Target, a pyridoxamine 5'-phosphate oxidase putative domain-containing protein from Desulfobacterales: MAVIPDIALDILAEPKSVKMVGTVNNEGVPNVVIISTISVLTPEKIAFADICLGKTKANLKQNGKLTITVIGSEKKAYQIKCKFIHFDKKTPIFGLWHEPIYQKTMMRLKAVAIANVIEVTEAGLDL

Starting design, a 64-residue minibinder: MTLSEILEKYGIKAVEELVRLVIEEHHGDEVRVLSISKSDDFVVIRVAYKDGGRWRKSLLLVPS

In silico complex, binder last:
């Protein structure tokens, strides 16, 4: 089990960083979406909001595979390969997110997606 | 009440207590908020917590 290094945490924390989640269904069809709520509960565990995940949710339920790509300033990027664990409504971060998400989107937070970090790879642009 | 309003009205200690509740359910005994910053879309909270005698880092992004 790998850990998210401090430099990847710094990139995730950049206000303008782009955070994408790639998933795949059991037939091998990929899906990639932007998910801005990606948070790091521990260096081995991430969380993100389920408001309206769609295909991402369906794919996670089939096989639990996901990769996060974060792109920050100065051509820095990381890939964070994870295994989805479950959706959770009882984790304290649900309470932290519930009201501000509703105020911002007028949609209810459905759950918090929890995943364990498997592998972290530097993916910066070195052209 | 938002985290920004709590910070302004009650100060950093109140925010640290809220973050402690989130982190203590998952990890450890001692929590230190390293920074709080706000963008248009998020409050970004950088956290250190103590686990098994070691300091570890976490990151909470809260929509605002």

The site centred on a target strand, Ser39 to Thr42, flanked by helices. On one side lay target Leu9, Leu12 and Ala13, bordered by the acidic Asp6 and Asp10; on the other lay a nonpolar patch of target Pro92, Ile93, Leu96 and Trp97. The binder's third strand paired with the target strand and directed side chains toward both patches.

All structures and changes in binding described here were computed, and none was measured. Residues belong to the binder unless identified as the target's.

## Variant 1

The combination of L3N, R56F and L59V scored below the starting design. Asn3 lost the contact of Leu3 with target Leu96, and Phe56 kept target Pro43 but could not replace arginine's salt bridge to target Glu44. Val59 retained the backbone hydrogen bond to target Val40 and lay against target Leu9, Leu12 and Ala13, so the other two mutations seemed the likelier causes.

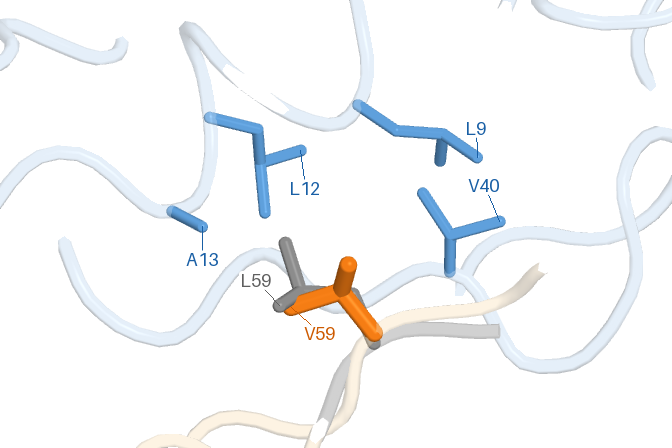
L59V, with the old side chain in gray, the new one in orange and target Leu9, Leu12, Ala13 and Val40 in blue. Each close-up shows one of several predicted models, with close polar atoms joined by dashes; the discussion ignores those that don't recur across predictions.

## Variant 2

With L60N and P63L, the design was predicted to bind far worse and could not be placed reliably on the target. Leu60 had grazed target Leu41, Ile93 and Leu96, while Pro63 had rested against target Trp97 and Ile101. A polar amide in nonpolar surroundings, or the loss of proline's rigid ring, may have unsettled the third strand.

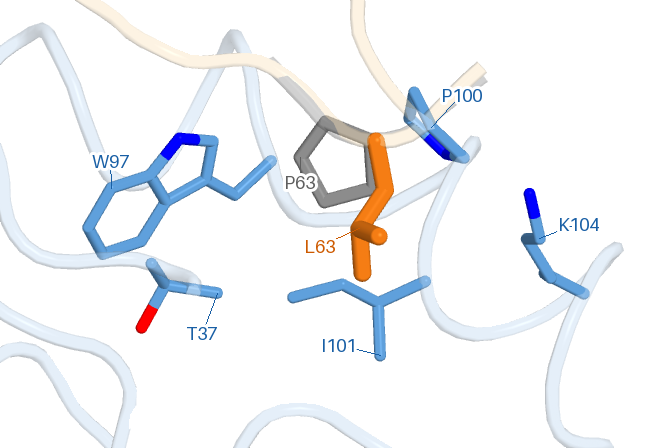
P63L beside target Trp97, Pro100 and Ile101.

## Variant 3

L59M and V62L together were predicted to be strongly deleterious. Leu59 had fitted against target Leu12 and Ala13, and Val62 against target Leu96 and Trp97, but the variant gave no dependable complex. Both replacements were hydrophobic, which suggested that shape also mattered at one or both positions.

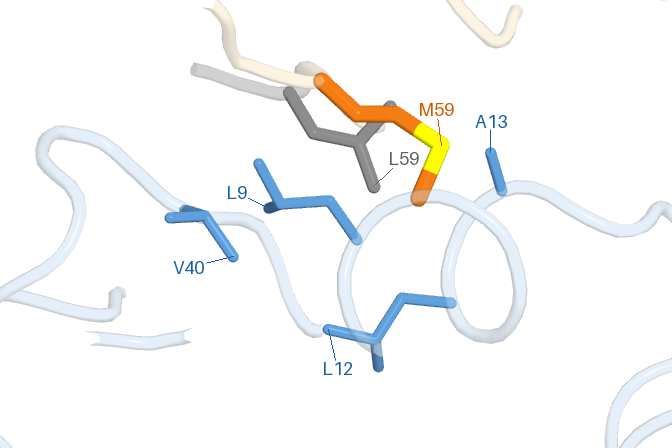
L59M, laid onto the earlier design's pose, with target Leu9, Leu12, Ala13 and Val40.

## Variant 4

S58V and S64V produced a far better predicted binder. Val58 touched target Leu41, as serine had. Val64 gave up a backbone hydrogen bond to target Lys104 and only brushed the surface, while Thr2 gained contacts with target Glu99 and Pro100. Valine favors strands and suits a leucine neighbor, a possible explanation, although neither mutation was tested alone. This variant became the working design.

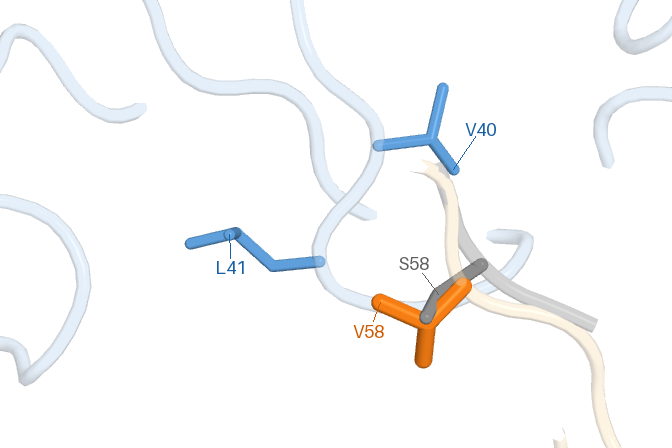
S58V next to target Val40 and Leu41.

## Variant 5

The variant carrying H27R, V44T and L59D scored far below the working design. Its position on the target was uncertain. Previously, His27 had hydrogen-bonded to the backbone of target Leu41, Val44 had touched target Ala13, and Leu59 had covered target Leu9, Leu12 and Ala13. Burying a charge is costly, making Asp59 the leading suspect.

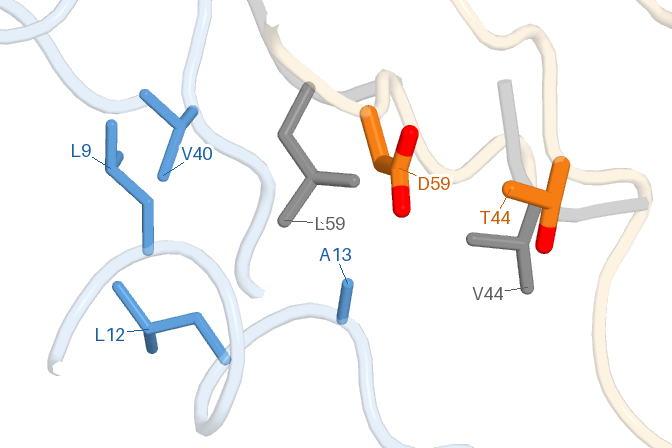
L59D and V44T with target Leu9, Leu12, Ala13 and Val40.

## Variant 6

Introducing D41E, F42Y and R46K gave a poorer predicted binder. Glu41 kept the salt bridge to target Lys104 but lost the backbone hydrogen bond, and Lys46 preserved the salt bridge to target Asp10. Tyr42 added hydrogen bonds to target Ser36 while losing contact with target Thr37. New hydrogen bonds must repay the cost of displacing water, and these may not have done so.

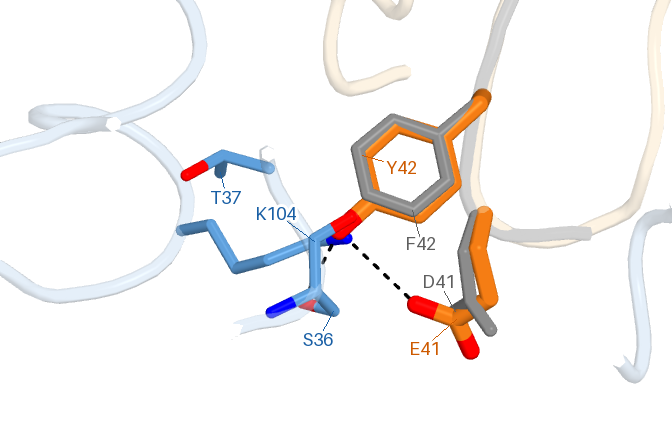
F42Y and D41E near target Ser36, Thr37 and Lys104.

## Variant 7

S39F paired with V62F was predicted to be highly deleterious. No reliable binding arrangement emerged. Binder Ser39 had sat against target Pro15, and Val62 against target Leu96 and Trp97; either space may have been too small for an aromatic ring.

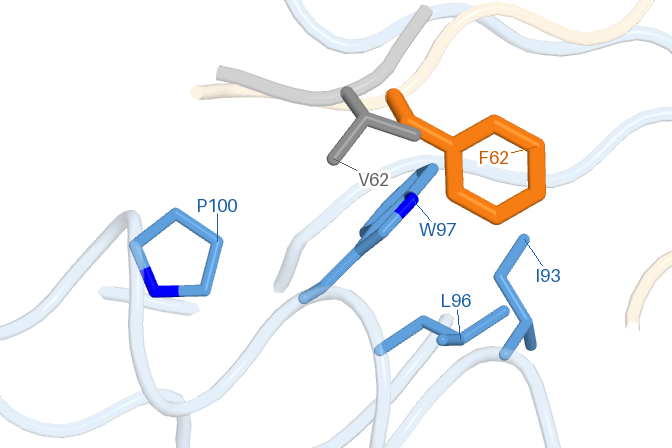
V62F among target Ile93, Leu96, Trp97 and Pro100.

## Variant 8

After E16K and S39E, the design scored far below the working design. Position 16 had no lasting target contact before or after, and Glu39 still touched target Pro15. Elsewhere, Thr2 lost target Glu99 and Pro100, although other contacts formed. These shifts did not clearly explain so large a decline.

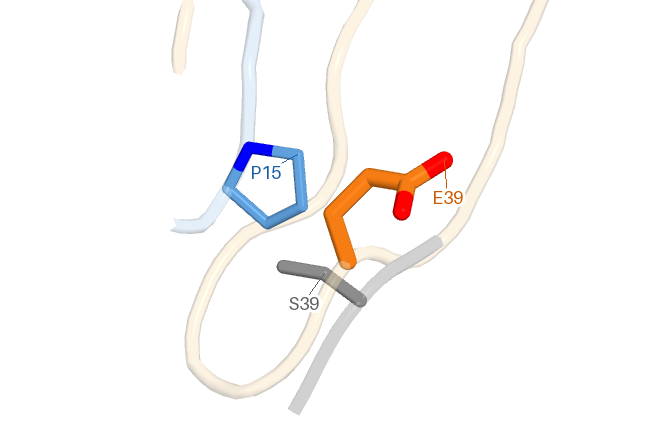
S39E beside target Pro15.

## Variant 9

Combining S39E with Y49H yielded a much poorer predicted binder. Glu39 now only skimmed target Pro15. Of tyrosine's light contacts with target Leu41, Thr42 and Pro43, His49 kept just the last, and His27 lost its hydrogen bond to target Leu41. Two large declines sharing S39E suggested that a long, charged side chain was unsuitable there, though it was never tested alone.

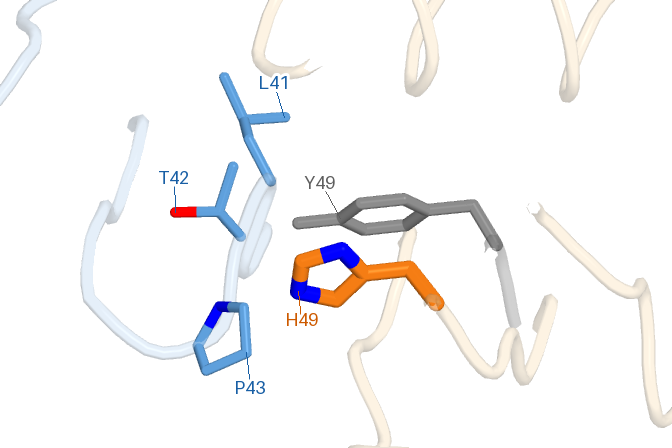
Y49H with target Leu41, Thr42 and Pro43.

## Variant 10

V22A, D29S and L61M were together predicted to be beneficial. Met61 kept the backbone hydrogen bonds to target Ser39 and Trp97 and also reached target Ala13, perhaps because its unbranched chain fitted more freely. Ala22 gave up most of valine's contact with target Pro92 and Leu96, but Ile23 now met that proline. Position 29 remained without a stable contact. The credit could not be divided, and all three mutations entered the working design.

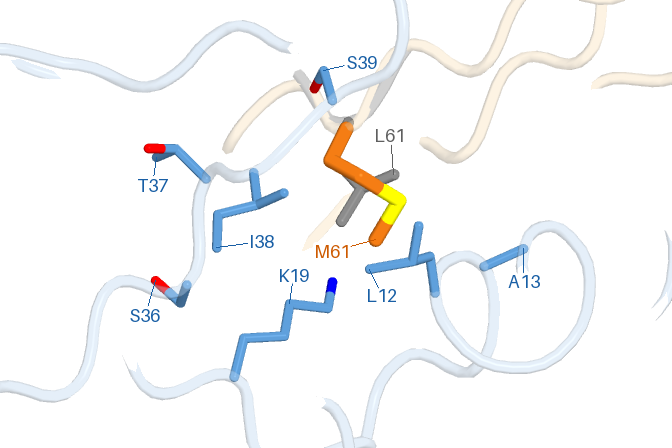
L61M surrounded by target Leu12, Ala13, Lys19 and Ser36 to Ser39.

## Variant 11

The variant with M1F and F42Q was predicted to bind far worse. Phe1 lacked the backbone hydrogen bond that Met1 had made to target Glu99, and nearby Leu3 left target Leu96. Where Phe42 had lain against target Ser36, Gln42 made only glancing contact with target Lys19 and Ser36. A flexible amide was plausibly a poor substitute for the flat ring, but the disturbed amino terminus may also have contributed.

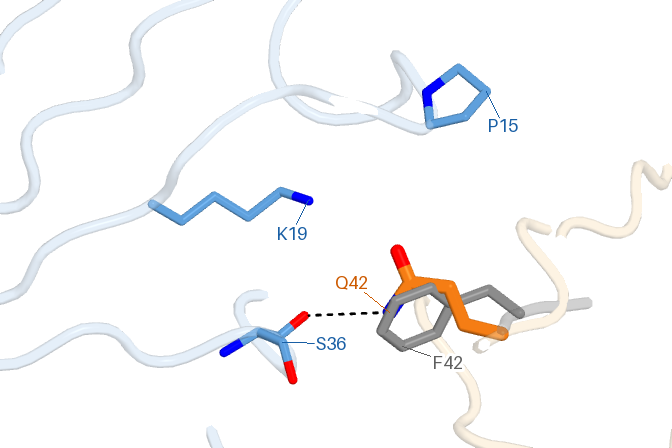
F42Q near target Pro15, Lys19 and Ser36.

## Variant 12

The set H26Y, V58S and V64R was predicted to be neutral and was not carried forward. Tyr26 kept histidine's contacts with target Thr91 and Pro92 and added target Leu41. Ser58 still touched that leucine, and Arg64, like valine, hardly engaged target Pro100 and Lys104. Either Val58 mattered less than variant 4 had suggested, or the other mutations offset its removal.

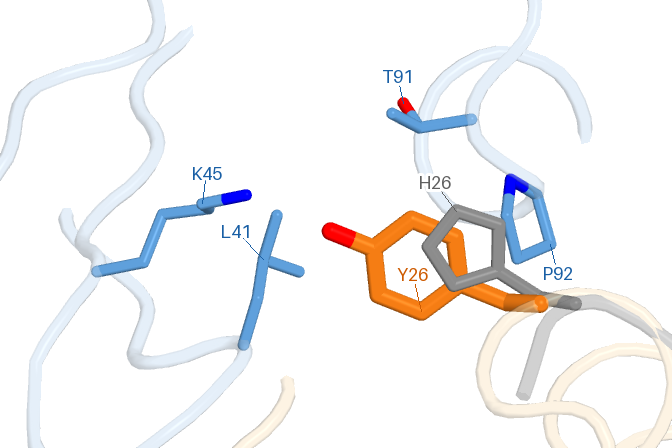
H26Y with target Leu41, Lys45, Thr91 and Pro92.

## Variant 13

L59Q with M61Q scored far below the working design. The complex could not be modelled with confidence. Leu59 and Met61 had both met target Ala13, with Leu59 also covering target Leu9 and Leu12. Glutamine can make the same backbone hydrogen bonds, so the likely problem was placing polar side chains on this nonpolar patch.

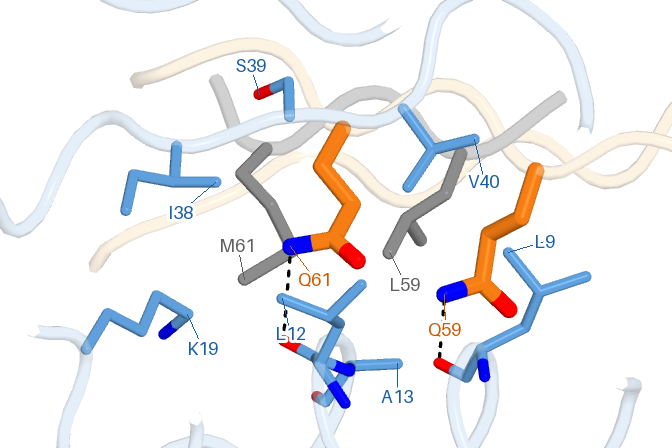
M61Q and L59Q facing target Leu9, Leu12, Ala13, Ser39 and Val40.

## Variant 14

Y49Q and K57F made the design a poorer predicted binder. Gln49 lost tyrosine's contact with target Thr42. Lys57 had lain along target Asp6 and Leu9 and formed a salt bridge with the aspartate, whereas Phe57 touched them only lightly. Lysine, with its hydrocarbon stem and charged tip, probably matched this mixed surface better.

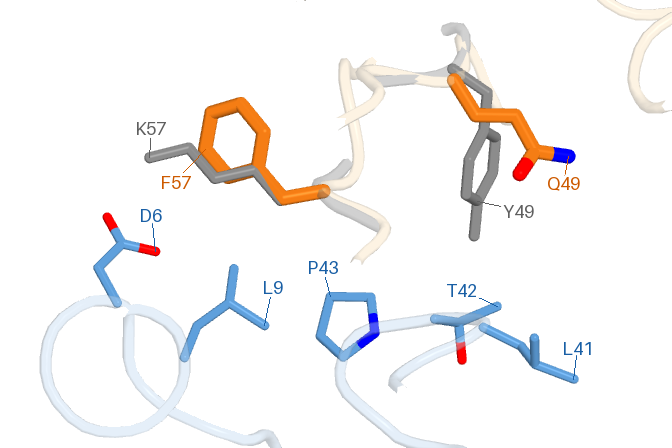
K57F and Y49Q beside target Asp6, Leu9, Leu41, Thr42 and Pro43.

## Variant 15

The pair F42L and L60Y was predicted to be strongly deleterious. Tyr60 extended leucine's contact with target Ile93 to target Leu41 and Leu96. However, Leu3 lost target Leu96, Lys57 no longer lay against target Asp6 and Leu9, and Leu42 scarcely reached target Ser36. The larger Tyr60 may have displaced its neighbors, compounding the loss of the Phe42 ring.

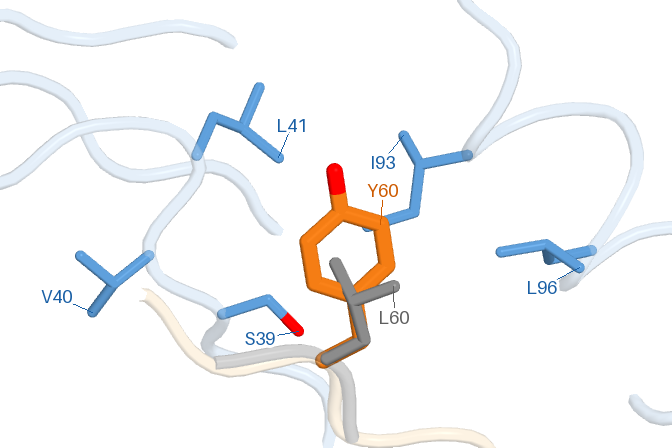
L60Y among target Ser39, Leu41, Ile93 and Leu96.

## Variant 16

With L18V and V47A, the variant scored above the working design and replaced it. Position 18 only grazed target Leu96 before and after, and position 47 had no persistent contact. Elsewhere, Glu5 and His26 gained hydrogen bonds to target Gln103 and Thr91, respectively, Glu25 replaced Ile23 against target Pro92, and Val58 eased away from target Leu41. The smaller side chains may have let the binder's helices settle differently.

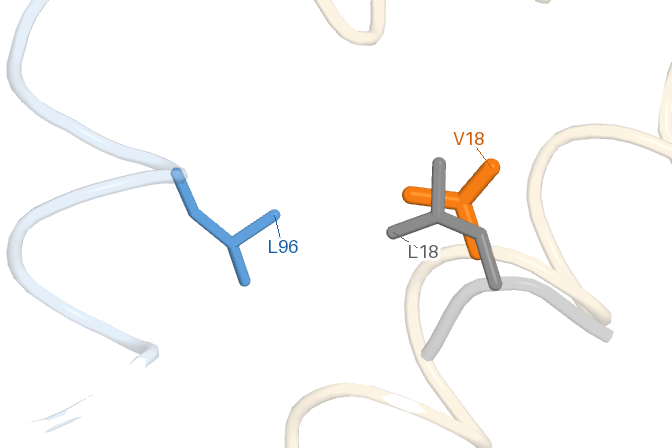
L18V near target Leu96.

## Variant 17

A design bearing F42Y and V58I was predicted to bind worse. Tyr42 touched target Ser36 as phenylalanine had, and Ile58 met target Leu41 more fully than valine, but Glu5 lost its hydrogen bond to target Gln103. The local contacts offered little explanation, although F42Y had also accompanied the decline in variant 6.

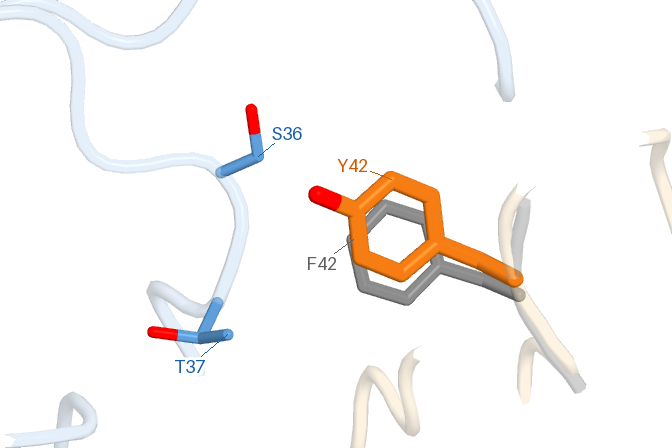
F42Y beside target Ser36 and Thr37.

## The final design and its interface

The best design overall was variant 16: MTLSEILEKYGIKAVEEVVRLAIEEHHGSEVRVLSISKSDDFVVIRAAYKDGGRWRKVLLMVPV

It carried L18V, V22A, D29S, V47A, S58V, L61M and S64V, scored far above the starting design, and had a confidently predicted interface.

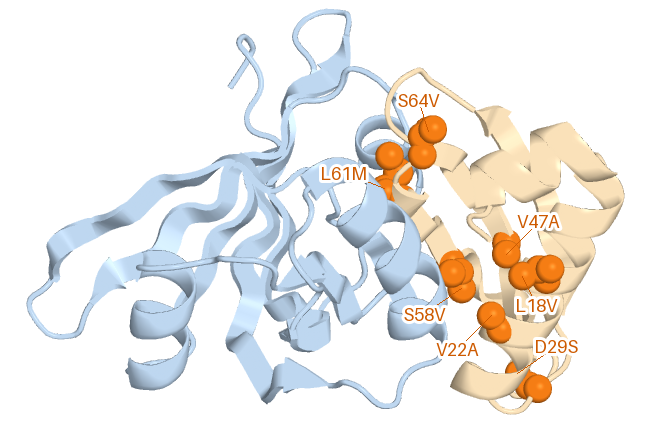
The final complex, with the target in pale blue, the binder in pale orange and side chains that differ from the start as orange spheres.

The predictions favored a binder strand held by backbone hydrogen bonds from position 59 to target Val40 and from position 61 to target Ser39 and Trp97, with nonpolar side chains on both faces. Leu59 covered target Leu9, Leu12 and Ala13, Leu60 met target Ile93, and Met61 finally rested on target Thr37. Compact Val62 and Pro63 lay against target Trp97, while Leu3 helped cover target Leu96.

Around this core, the favored designs kept phenylalanine at 42, a small serine at 39 and tyrosine at 49. They also kept complementary charges: Arg46, Arg56, Lys57 and Asp41 faced target Asp10, Glu44, Asp6 and Lys104, respectively. Positions 58 and 64 appeared more tolerant.

The predictions disfavored polar side chains at 59 to 61, larger ones at 39, 60 and 62, replacement of Phe42, and removal of the salt bridges at 56 and 57. Even nonpolar substitutes for Leu59 appeared only in poorer predicted binders. Because every variant combined mutations, each preference remained an inference from the overall pattern.